Designing a minibinder for a helical surface of an Actinomycetota hydrolase

This site poses a problem of mixed chemistry. Nonpolar and aromatic side chains lie among glutamines, arginines and glutamate, mostly on helices, and a binder has to cover the greasy parts without stranding polar groups away from water. The target is a hydrolase from Actinomycetota, possibly a single domain of it, and the binder is a helical protein of 79 residues.

Target sequence: MDSLWLGDVELTYQLRERGERVVLVHASAFVSWYDPLVEQLTGYSTLRYRRRLPESASGGYRPLTVAEDAGSCVRLMDHVGWDAAHVVGHSYGALVALQLAMENPERVASVALLEPAVRGIPSSEQVTAALQPVIAAYRAGDKAAAVDGFLRHVCGDGYRVVLDRVIPHAFDEALDEADLFFHAEMPAVQQWSFGAGEAGRITRPVLNVLGAESAPRFVEGSDLVQSWFPRAERLSVPEAGHLLMVQNPTALARGLKDFFSRHPVCAESPEE

Starting binder: GLTPAERKASKEIRKRLSQLILLDQEEQIAESKKIFEEIKKESPEVDKEFIEERKDKVLEYAEKGKFLESFYELEQLDQ

This is the structural model for those sequences.
């Protein structure tokens, strides 16, 4: 496991060099969900990372923002010598990808948004209300119930069946990273501000990805993203919901490769 | 739409309140009152009614044990 220190933040990262560059962004608890997709992205280099903050008294995290995470991602790209890449983000990671693309368009060949964790959808009030028992379980010290409750909420009650089979240690990894998720990343989502004005600053191609079986809130999220990017290409991943990179990595990889092939990274730097 | 000063104050409100999500209800109420007083002092160019309206909404929801839902209400007020 390679690492990079950015002040008080440690990024631990996995780089797999195979060809054209792809950054895969997620909340630190869920980065391993990309495992089956990485195996299907033949011919592409992949870079993914976790964030760690110094922990004092097992809950003393300083605030984190989506913008800070996007800046850290760019500095990681600098560290590995990637002046540009395709950027893929899932859920929280899609917010980071949007922020990164808005602030650093020259570093981004394209953006693929896998069911972003956006707010301002018709279901927002119900979604936030459903998180209250999850937060309560975490506050009570029951990290397993909190992580399970959150994942049932976003992935459906049956998520363990496919997740445990495909990535056997994913749940335990989520438990190990739960403190950062609840103390820093979840609040960062609530703090983050993005709308049509911000979307207008993104000049690079956008792919709007939705699981064909995803819950209504993610359909609403996809529609909101499409309103921000009217010309974005849409990809529906068959036989998949929010856990799409685990449920149908082959279809997801095919759609991503088709999209990337139309927006190659090297086309933007002829005089090097 | 919001003025630049109102937009800045709104972002600062959400930033500070987001740090209270894991606190208990009594602490959420107390810290929210403190945050709104701080923001009022720090944002003299923003109409005090703008800040009071947001404070009243947040406290209404916090008193009901629905602190997280107040973020949705803040977004509605900013529309």
């Amino acid at each position: 496991m390679d690492s990079l220190w950015l002040g008080d933040v440690e990024l631990t990262y996995q780089l797999r060099e195979r060809g054209e560059r792809v950054v895969l962004v997620h909340a630190s608890a869920f980065v391993s969900w990309y495992d089956p997709l990485v195996e299907q992205l033949t011919g592409y280099s992949t870079l993914r990372y976790r964030r760690r903050l110094p922990e004092s008294a097992s809950g003393g995290y300083r605030p984190l923002t989506v913008a800070e995470d996007a800046g850290s991602c760019v500095r990681l790209m600098d560290h590995v010598g990637w002046d540009a890449a395709h950027v893929v983000g899932h859920s929280y990671g899609a917010l980071v990808a949007l922020q990164l693309a808005m602030e650093n368009p020259e570093r981004v060949a394209s953006v693929a948004l896998l069911e972003p964790a956006v707010r301002g959808i018709p279901s927002s009030e119900q979604v936030t209300a459903a998180l209250q028992p999850v937060i309560a379980a975490y506050r009570a010290g029951d990290k397993a119930a909190a992580v399970d409750g959150f994942l049932r909420h976003v992935c459906g009650d049956g998520y363990r069946v496919v997740l445990d089979r495909v990535i056997p240690h994913a749940f335990d990894e989520a438990l190990d990273e739960a403190d950062l998720f609840f103390h820093a990343e979840m609040p960062a989502v609530q703090q983050w501000s993005f709308g049509a004005g911000e979307a207008g600053r993104i000049t690079r191609p956008v792919l709007n990805v939705l699981g064909a079986e995803s819950a209504p809130r993610f359909v609403e999220g996809s529609d909101l993203v499409q309103s921000w990017f009217p010309r974005a290409e849409r990809l529906s991943v068959p036989e998949a919901g929010h856990l799409l990179m685990v449920q149908n990595p082959t279809a997801l990889a095919r759609g991503l490769k088709d999209f990337f092939s139309r927006h190659p990274v090297c086309a933007e730097s002829p005089e090097e | 739409g919001l003025t630049p000063a109102e937009r800045k104050a709104s972002k600062e409100i959400r930033k500070r309140l987001s740090q209270l999500i894991l606190l208990d209800q009594e602490e959420q109420i107390a810290e929210s009152k403190k945050i709104f007083e701080e923001i009022k002092k720090e944002s003299p160019e923003v109409d005090k009614e703008f800040i009071e309206e947001r404070k009243d909404k947040v406290l209404e929801y916090a008193e009901k044990g629905k602190f997280l839902e107040s973020f949705y209400e803040l977004e509605q007020l900013d529309q």

Nothing here has been measured: every structure and binding outcome is a computed prediction. Each trial modifies the reference, meaning the best design so far, and is compared with it.

Trial 1 puts asparagine in place of Leu68, in the binder's fourth helix, and the result is a large predicted loss. Leucine rests against Thr128, Leu131 and Gln190 of the target, whereas the variant cannot be placed with confidence. A small polar amide is probably a poor substitute for hydrocarbon on this patch. The starting design remains the reference.

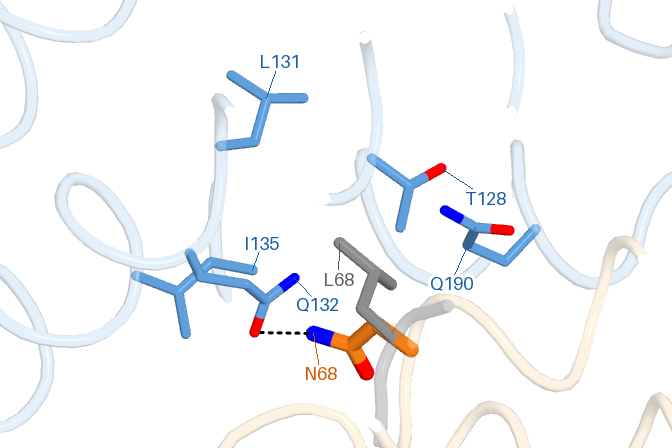
Asparagine in place of Leu68 near target Thr128, Leu131 and Gln190, with the old side chain gray, the new one orange and target residues blue. The close-ups each come from a single predicted structure, whose polar contacts are dashed; the text follows the consensus of the predictions, so the two can differ.

Trial 2 combines alanine in place of Lys66, in a loop, with arginine in place of Glu75, in the fourth helix. Predicted affinity is about the same, so neither is kept. Position 66 only grazes the target's Gln132 in either form. Glu75 makes a salt bridge with target Arg119; arginine instead lies against that residue and hydrogen-bonds to the backbone of target Gln190 and Trp192, while binder Arg14 gains a hydrogen bond to Ser193. The new bonds may offset the lost ion pair.

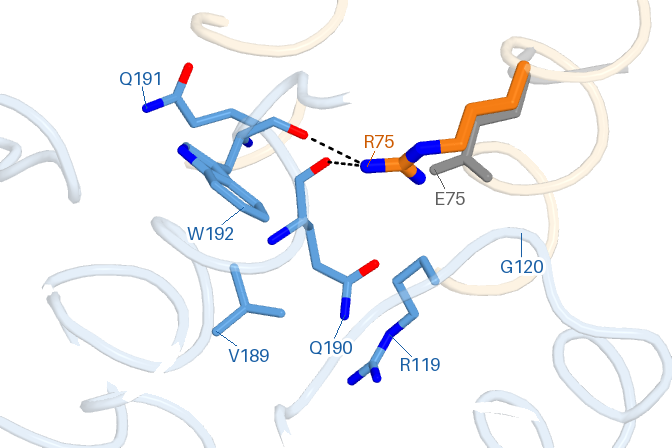
Arginine in place of Glu75, with target Arg119, Gln190 and Trp192.

In trial 3, lysine in place of Glu69, also in the fourth helix, is predicted to be tolerated, without benefit. Glutamate touches target Thr128 and Ala129 but sits near the like charge of Glu125. Lysine forms a salt bridge with Glu125 and gives up the other contacts, while binder Ile21 reaches target Ile135. Exposed ion pairs compete with water, which may explain the lack of return. Glu69 stays.

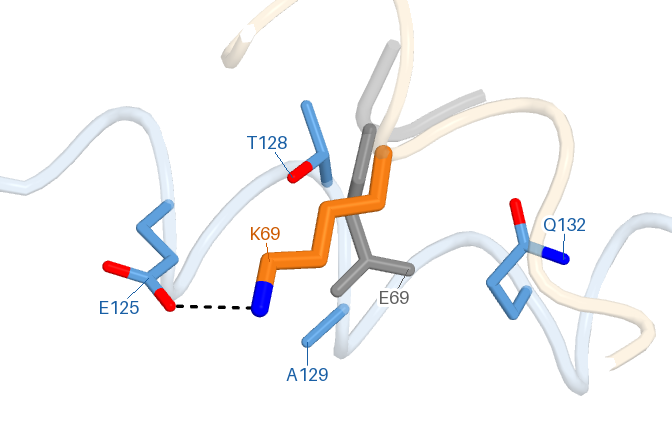
Lysine in place of Glu69, with target Glu125, Thr128, Ala129 and Gln132.

Trial 4 introduces proline in place of Gln25, at the start of the second helix, and predicted affinity increases. Glutamine has no lasting contact with the target, and proline merely brushes Arg139. Ile21 again reaches Ile135, though that brought no gain in trial 3. The contacts therefore explain little; proline suits the first turn of a helix and may steady the preceding loop. This design becomes the reference.

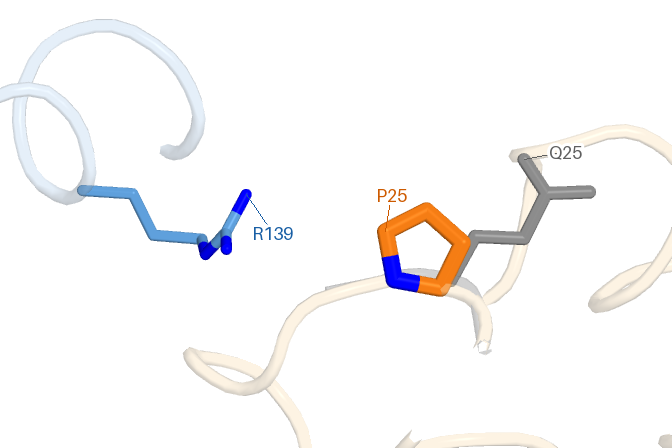
Proline in place of Gln25, beside target Arg139.

With phenylalanine in place of Gln19, in the first helix, trial 5 gives weaker predicted binding. Both side chains lie against target Pro63, and binder Lys11 adds a contact with Ser193, so the contacts do not account for the loss. Possibly the ring stays too exposed to pay its way. Gln19 is retained.

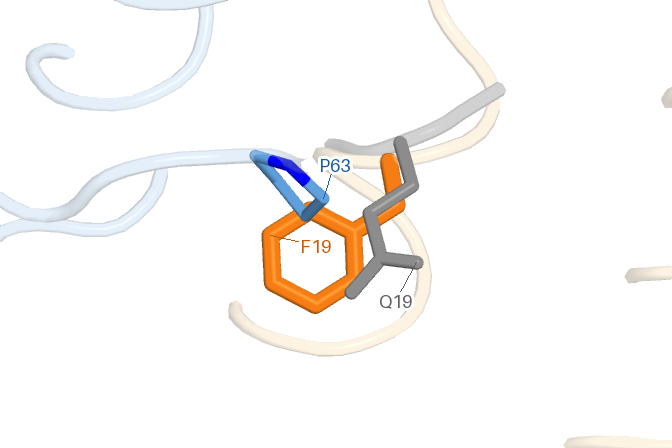
Phenylalanine in place of Gln19, beside target Pro63.

Trial 6 tests glutamine in place of Glu31, in the second helix, and predicted binding is essentially unchanged. Neither residue engages the target consistently. A backbone hydrogen bond from binder Leu22 to target Arg139 disappears at no evident cost. The reference stands.

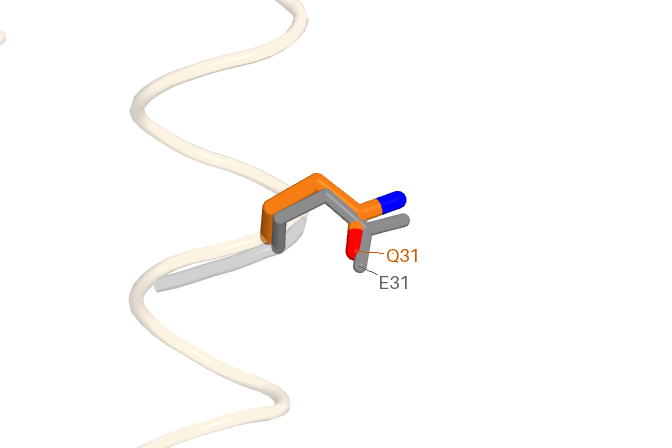
Glutamine in place of Glu31, with no target residue near enough to draw.

Trial 7 pairs tyrosine in place of Leu68 with threonine in place of Phe71, both in the fourth helix. The combination is predicted to be severely damaging and is discarded. In the reference, Leu68 covers target Thr128, Leu131 and Gln190, and Phe71 also leans on Gln190; the variant has no reliable bound arrangement. Tyrosine may be too bulky, or threonine too small, but the two effects cannot be separated.

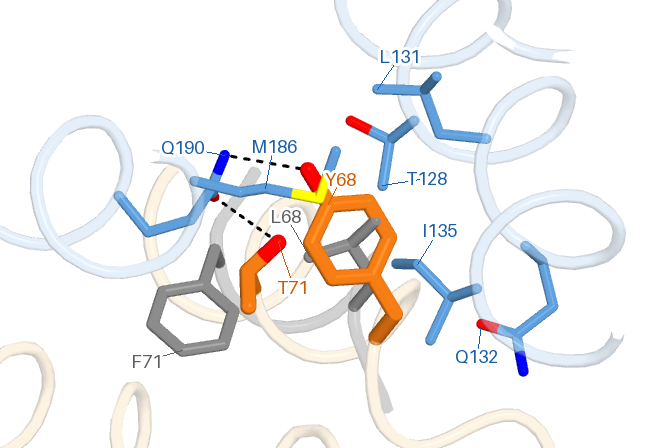
Tyrosine in place of Leu68 and threonine in place of Phe71, near target Thr128, Leu131, Ile135 and Gln190.

Trial 8 brings threonine in place of Asp24, in the loop after the first helix, and glutamine in place of Glu52, in the third helix. There is no appreciable predicted change. Position 24 skims target Arg139 before and after, and position 52 has no steady partner on the target, so these negative charges appear jointly dispensable. Neither substitution is adopted.

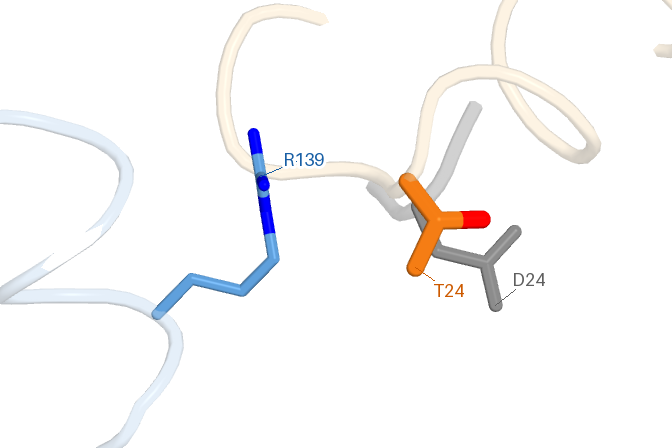
Threonine in place of Asp24, beside target Arg139.

Lysine in place of Arg14, in the first helix, leaves predicted affinity level in trial 9. Arginine touches target Gln190 and Gln191 but lies near the positive Arg119. Lysine keeps only the Gln191 contact, so reduced packing and reduced repulsion may roughly cancel. Arg14 remains.

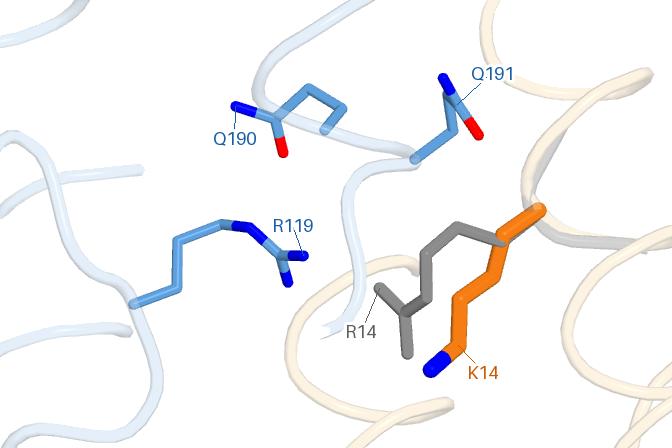
Lysine in place of Arg14, with target Arg119, Gln190 and Gln191.

In trial 10, proline in place of Leu68 lowers predicted affinity sharply. No trustworthy complex emerges to replace leucine's packing against target Thr128, Leu131 and Gln190. Proline lacks leucine's reach and may also disturb the helix. Together with the asparagine and tyrosine variants, this suggests a need for nonpolar bulk of a particular shape, and leucine stays.

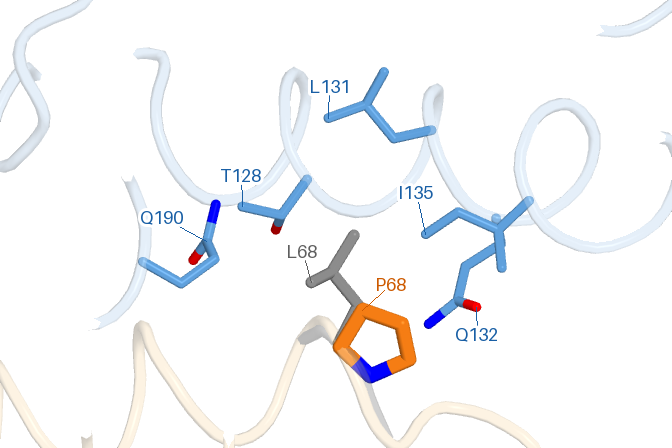
Proline in place of Leu68, laid onto the earlier design's pose, with target Thr128, Leu131 and Gln190.

Trial 11 joins lysine in place of Leu23, in the loop after the first helix, with aspartate in place of Glu75. The pair is predicted to be advantageous. Leu23 hardly reaches target Arg139, whereas Lys23 makes a backbone hydrogen bond with it. Asp75 preserves the salt bridge to target Arg119 on a shorter, less flexible side chain. Meanwhile, binder Arg14 exchanges its packing on Gln190 and Gln191 for a hydrogen bond to the Gln190 backbone. Neither substitution can be credited alone, and both enter the reference.

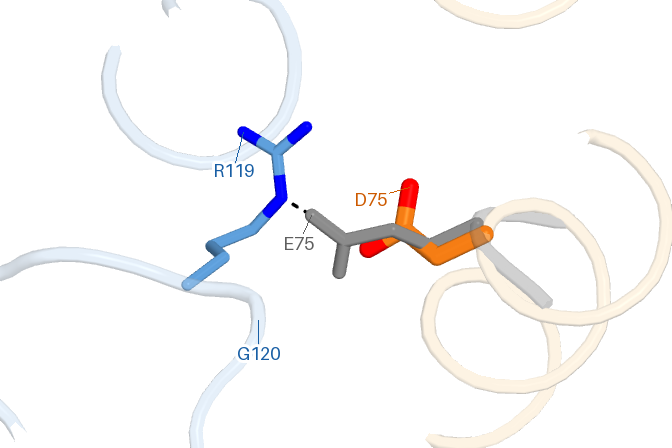
Aspartate in place of Glu75, with target Arg119 and Gly120.

Trial 12 sets asparagine in place of Asp24, with a predicted loss. The slight contact with target Arg139 persists, but the backbone hydrogen bond from neighboring Lys23 disappears. Charge alone is a doubtful explanation, since neutral threonine was tolerated in trial 8, albeit in a different background. A shift in the loop's geometry is plausible. Asp24 is kept.

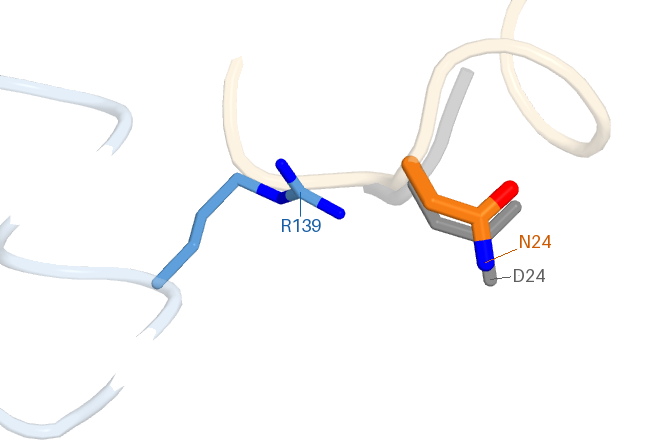
Asparagine in place of Asp24, beside target Arg139.

For trial 13, threonine in place of Gly65, in the loop before the fourth helix, is predicted to be neutral. Both residues sit at the fringe of target Gln132. Binder Lys66 gains a backbone hydrogen bond with that glutamine, apparently worth little at this edge, and the reference is unchanged.

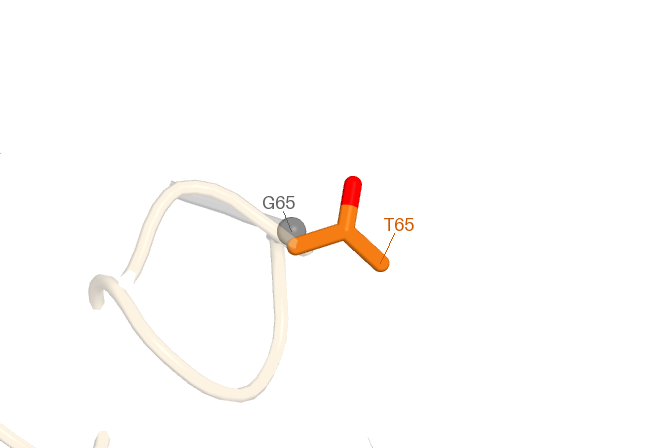
Threonine in place of Gly65, with no target residue within drawing range.

Trial 14 places glutamate in place of Ile21, at the end of the first helix, and predicted binding is far weaker. Isoleucine nestles against target Ile135, Pro187 and Gln190, while the variant's position on the target is uncertain. Burying a carboxylate there would likely strip away its water without supplying a countercharge. Ile21 is retained.

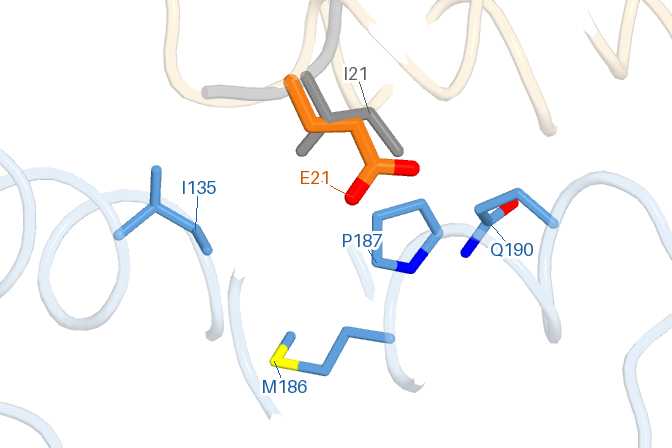
Glutamate in place of Ile21, with target Ile135, Met186, Pro187 and Gln190.

In trial 15, leucine in place of Glu69 produces a predicted gain and is carried forward. Glutamate touches target Thr128 and Ala129; leucine keeps these and extends to Glu125 and Gln132, and binder Lys66 also settles against Gln132. Since lysine brought no benefit here, broader nonpolar packing is a likelier cause than removal of the negative charge. Even polar target residues offer carbon surfaces to pack against.

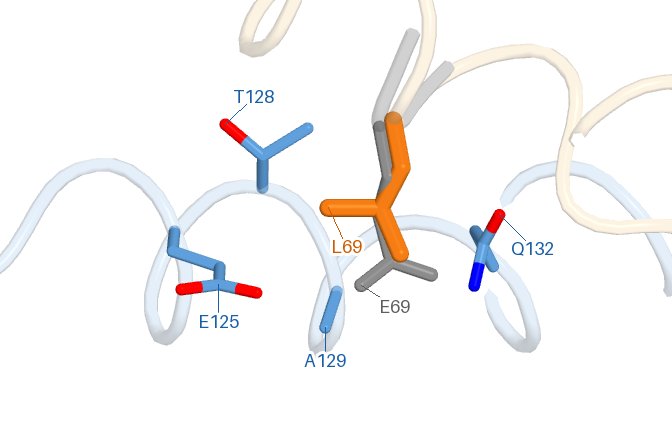
Leucine in place of Glu69, with target Glu125, Thr128, Ala129 and Gln132.

The design from trial 15 is the best overall, carrying Lys23, Pro25, Leu69 and Asp75. Its interface is modelled with confidence, and its predicted binding is much stronger than that of the starting design.

Final binder: GLTPAERKASKEIRKRLSQLILKDPEEQIAESKKIFEEIKKESPEVDKEFIEERKDKVLEYAEKGKFLLSFYELDQLDQ

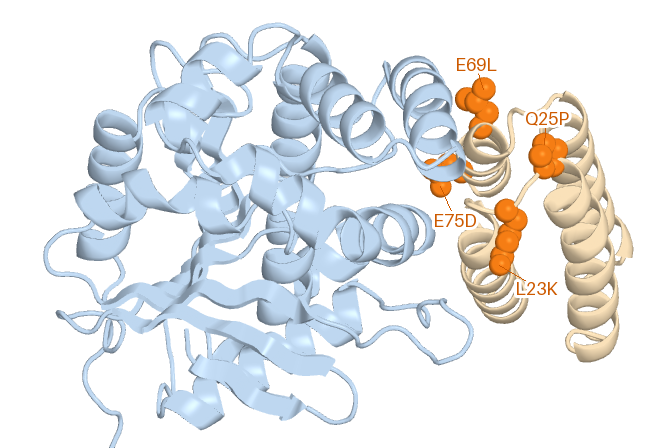
The final complex, with the target pale blue, the binder pale orange and side chains that differ from the start as orange spheres.

The predictions favor a nonpolar center built on binder Ile21, against target Pro187 and Gln190, and Leu68, against Thr128, Leu131, Ile135 and Gln190, with Leu69 extending the covered surface. Binder Leu22 meets target Tyr138, Phe182 and His183, Phe71 meets Gln190, and Tyr72 meets Ser124 and Glu125, although none of these is tested alone.

Around that center, the predictions favor Pro25 at the start of its helix and Lys23 together with Asp75, which pairs with target Arg119. They argue against glutamate at binder position 21, asparagine or proline at 68, Tyr68 combined with Thr71, phenylalanine at 19 and asparagine at 24. An extra salt bridge or hydrogen bond at the rim is not expected to help by itself; this target appears chiefly to reward well-fitted aliphatic side chains.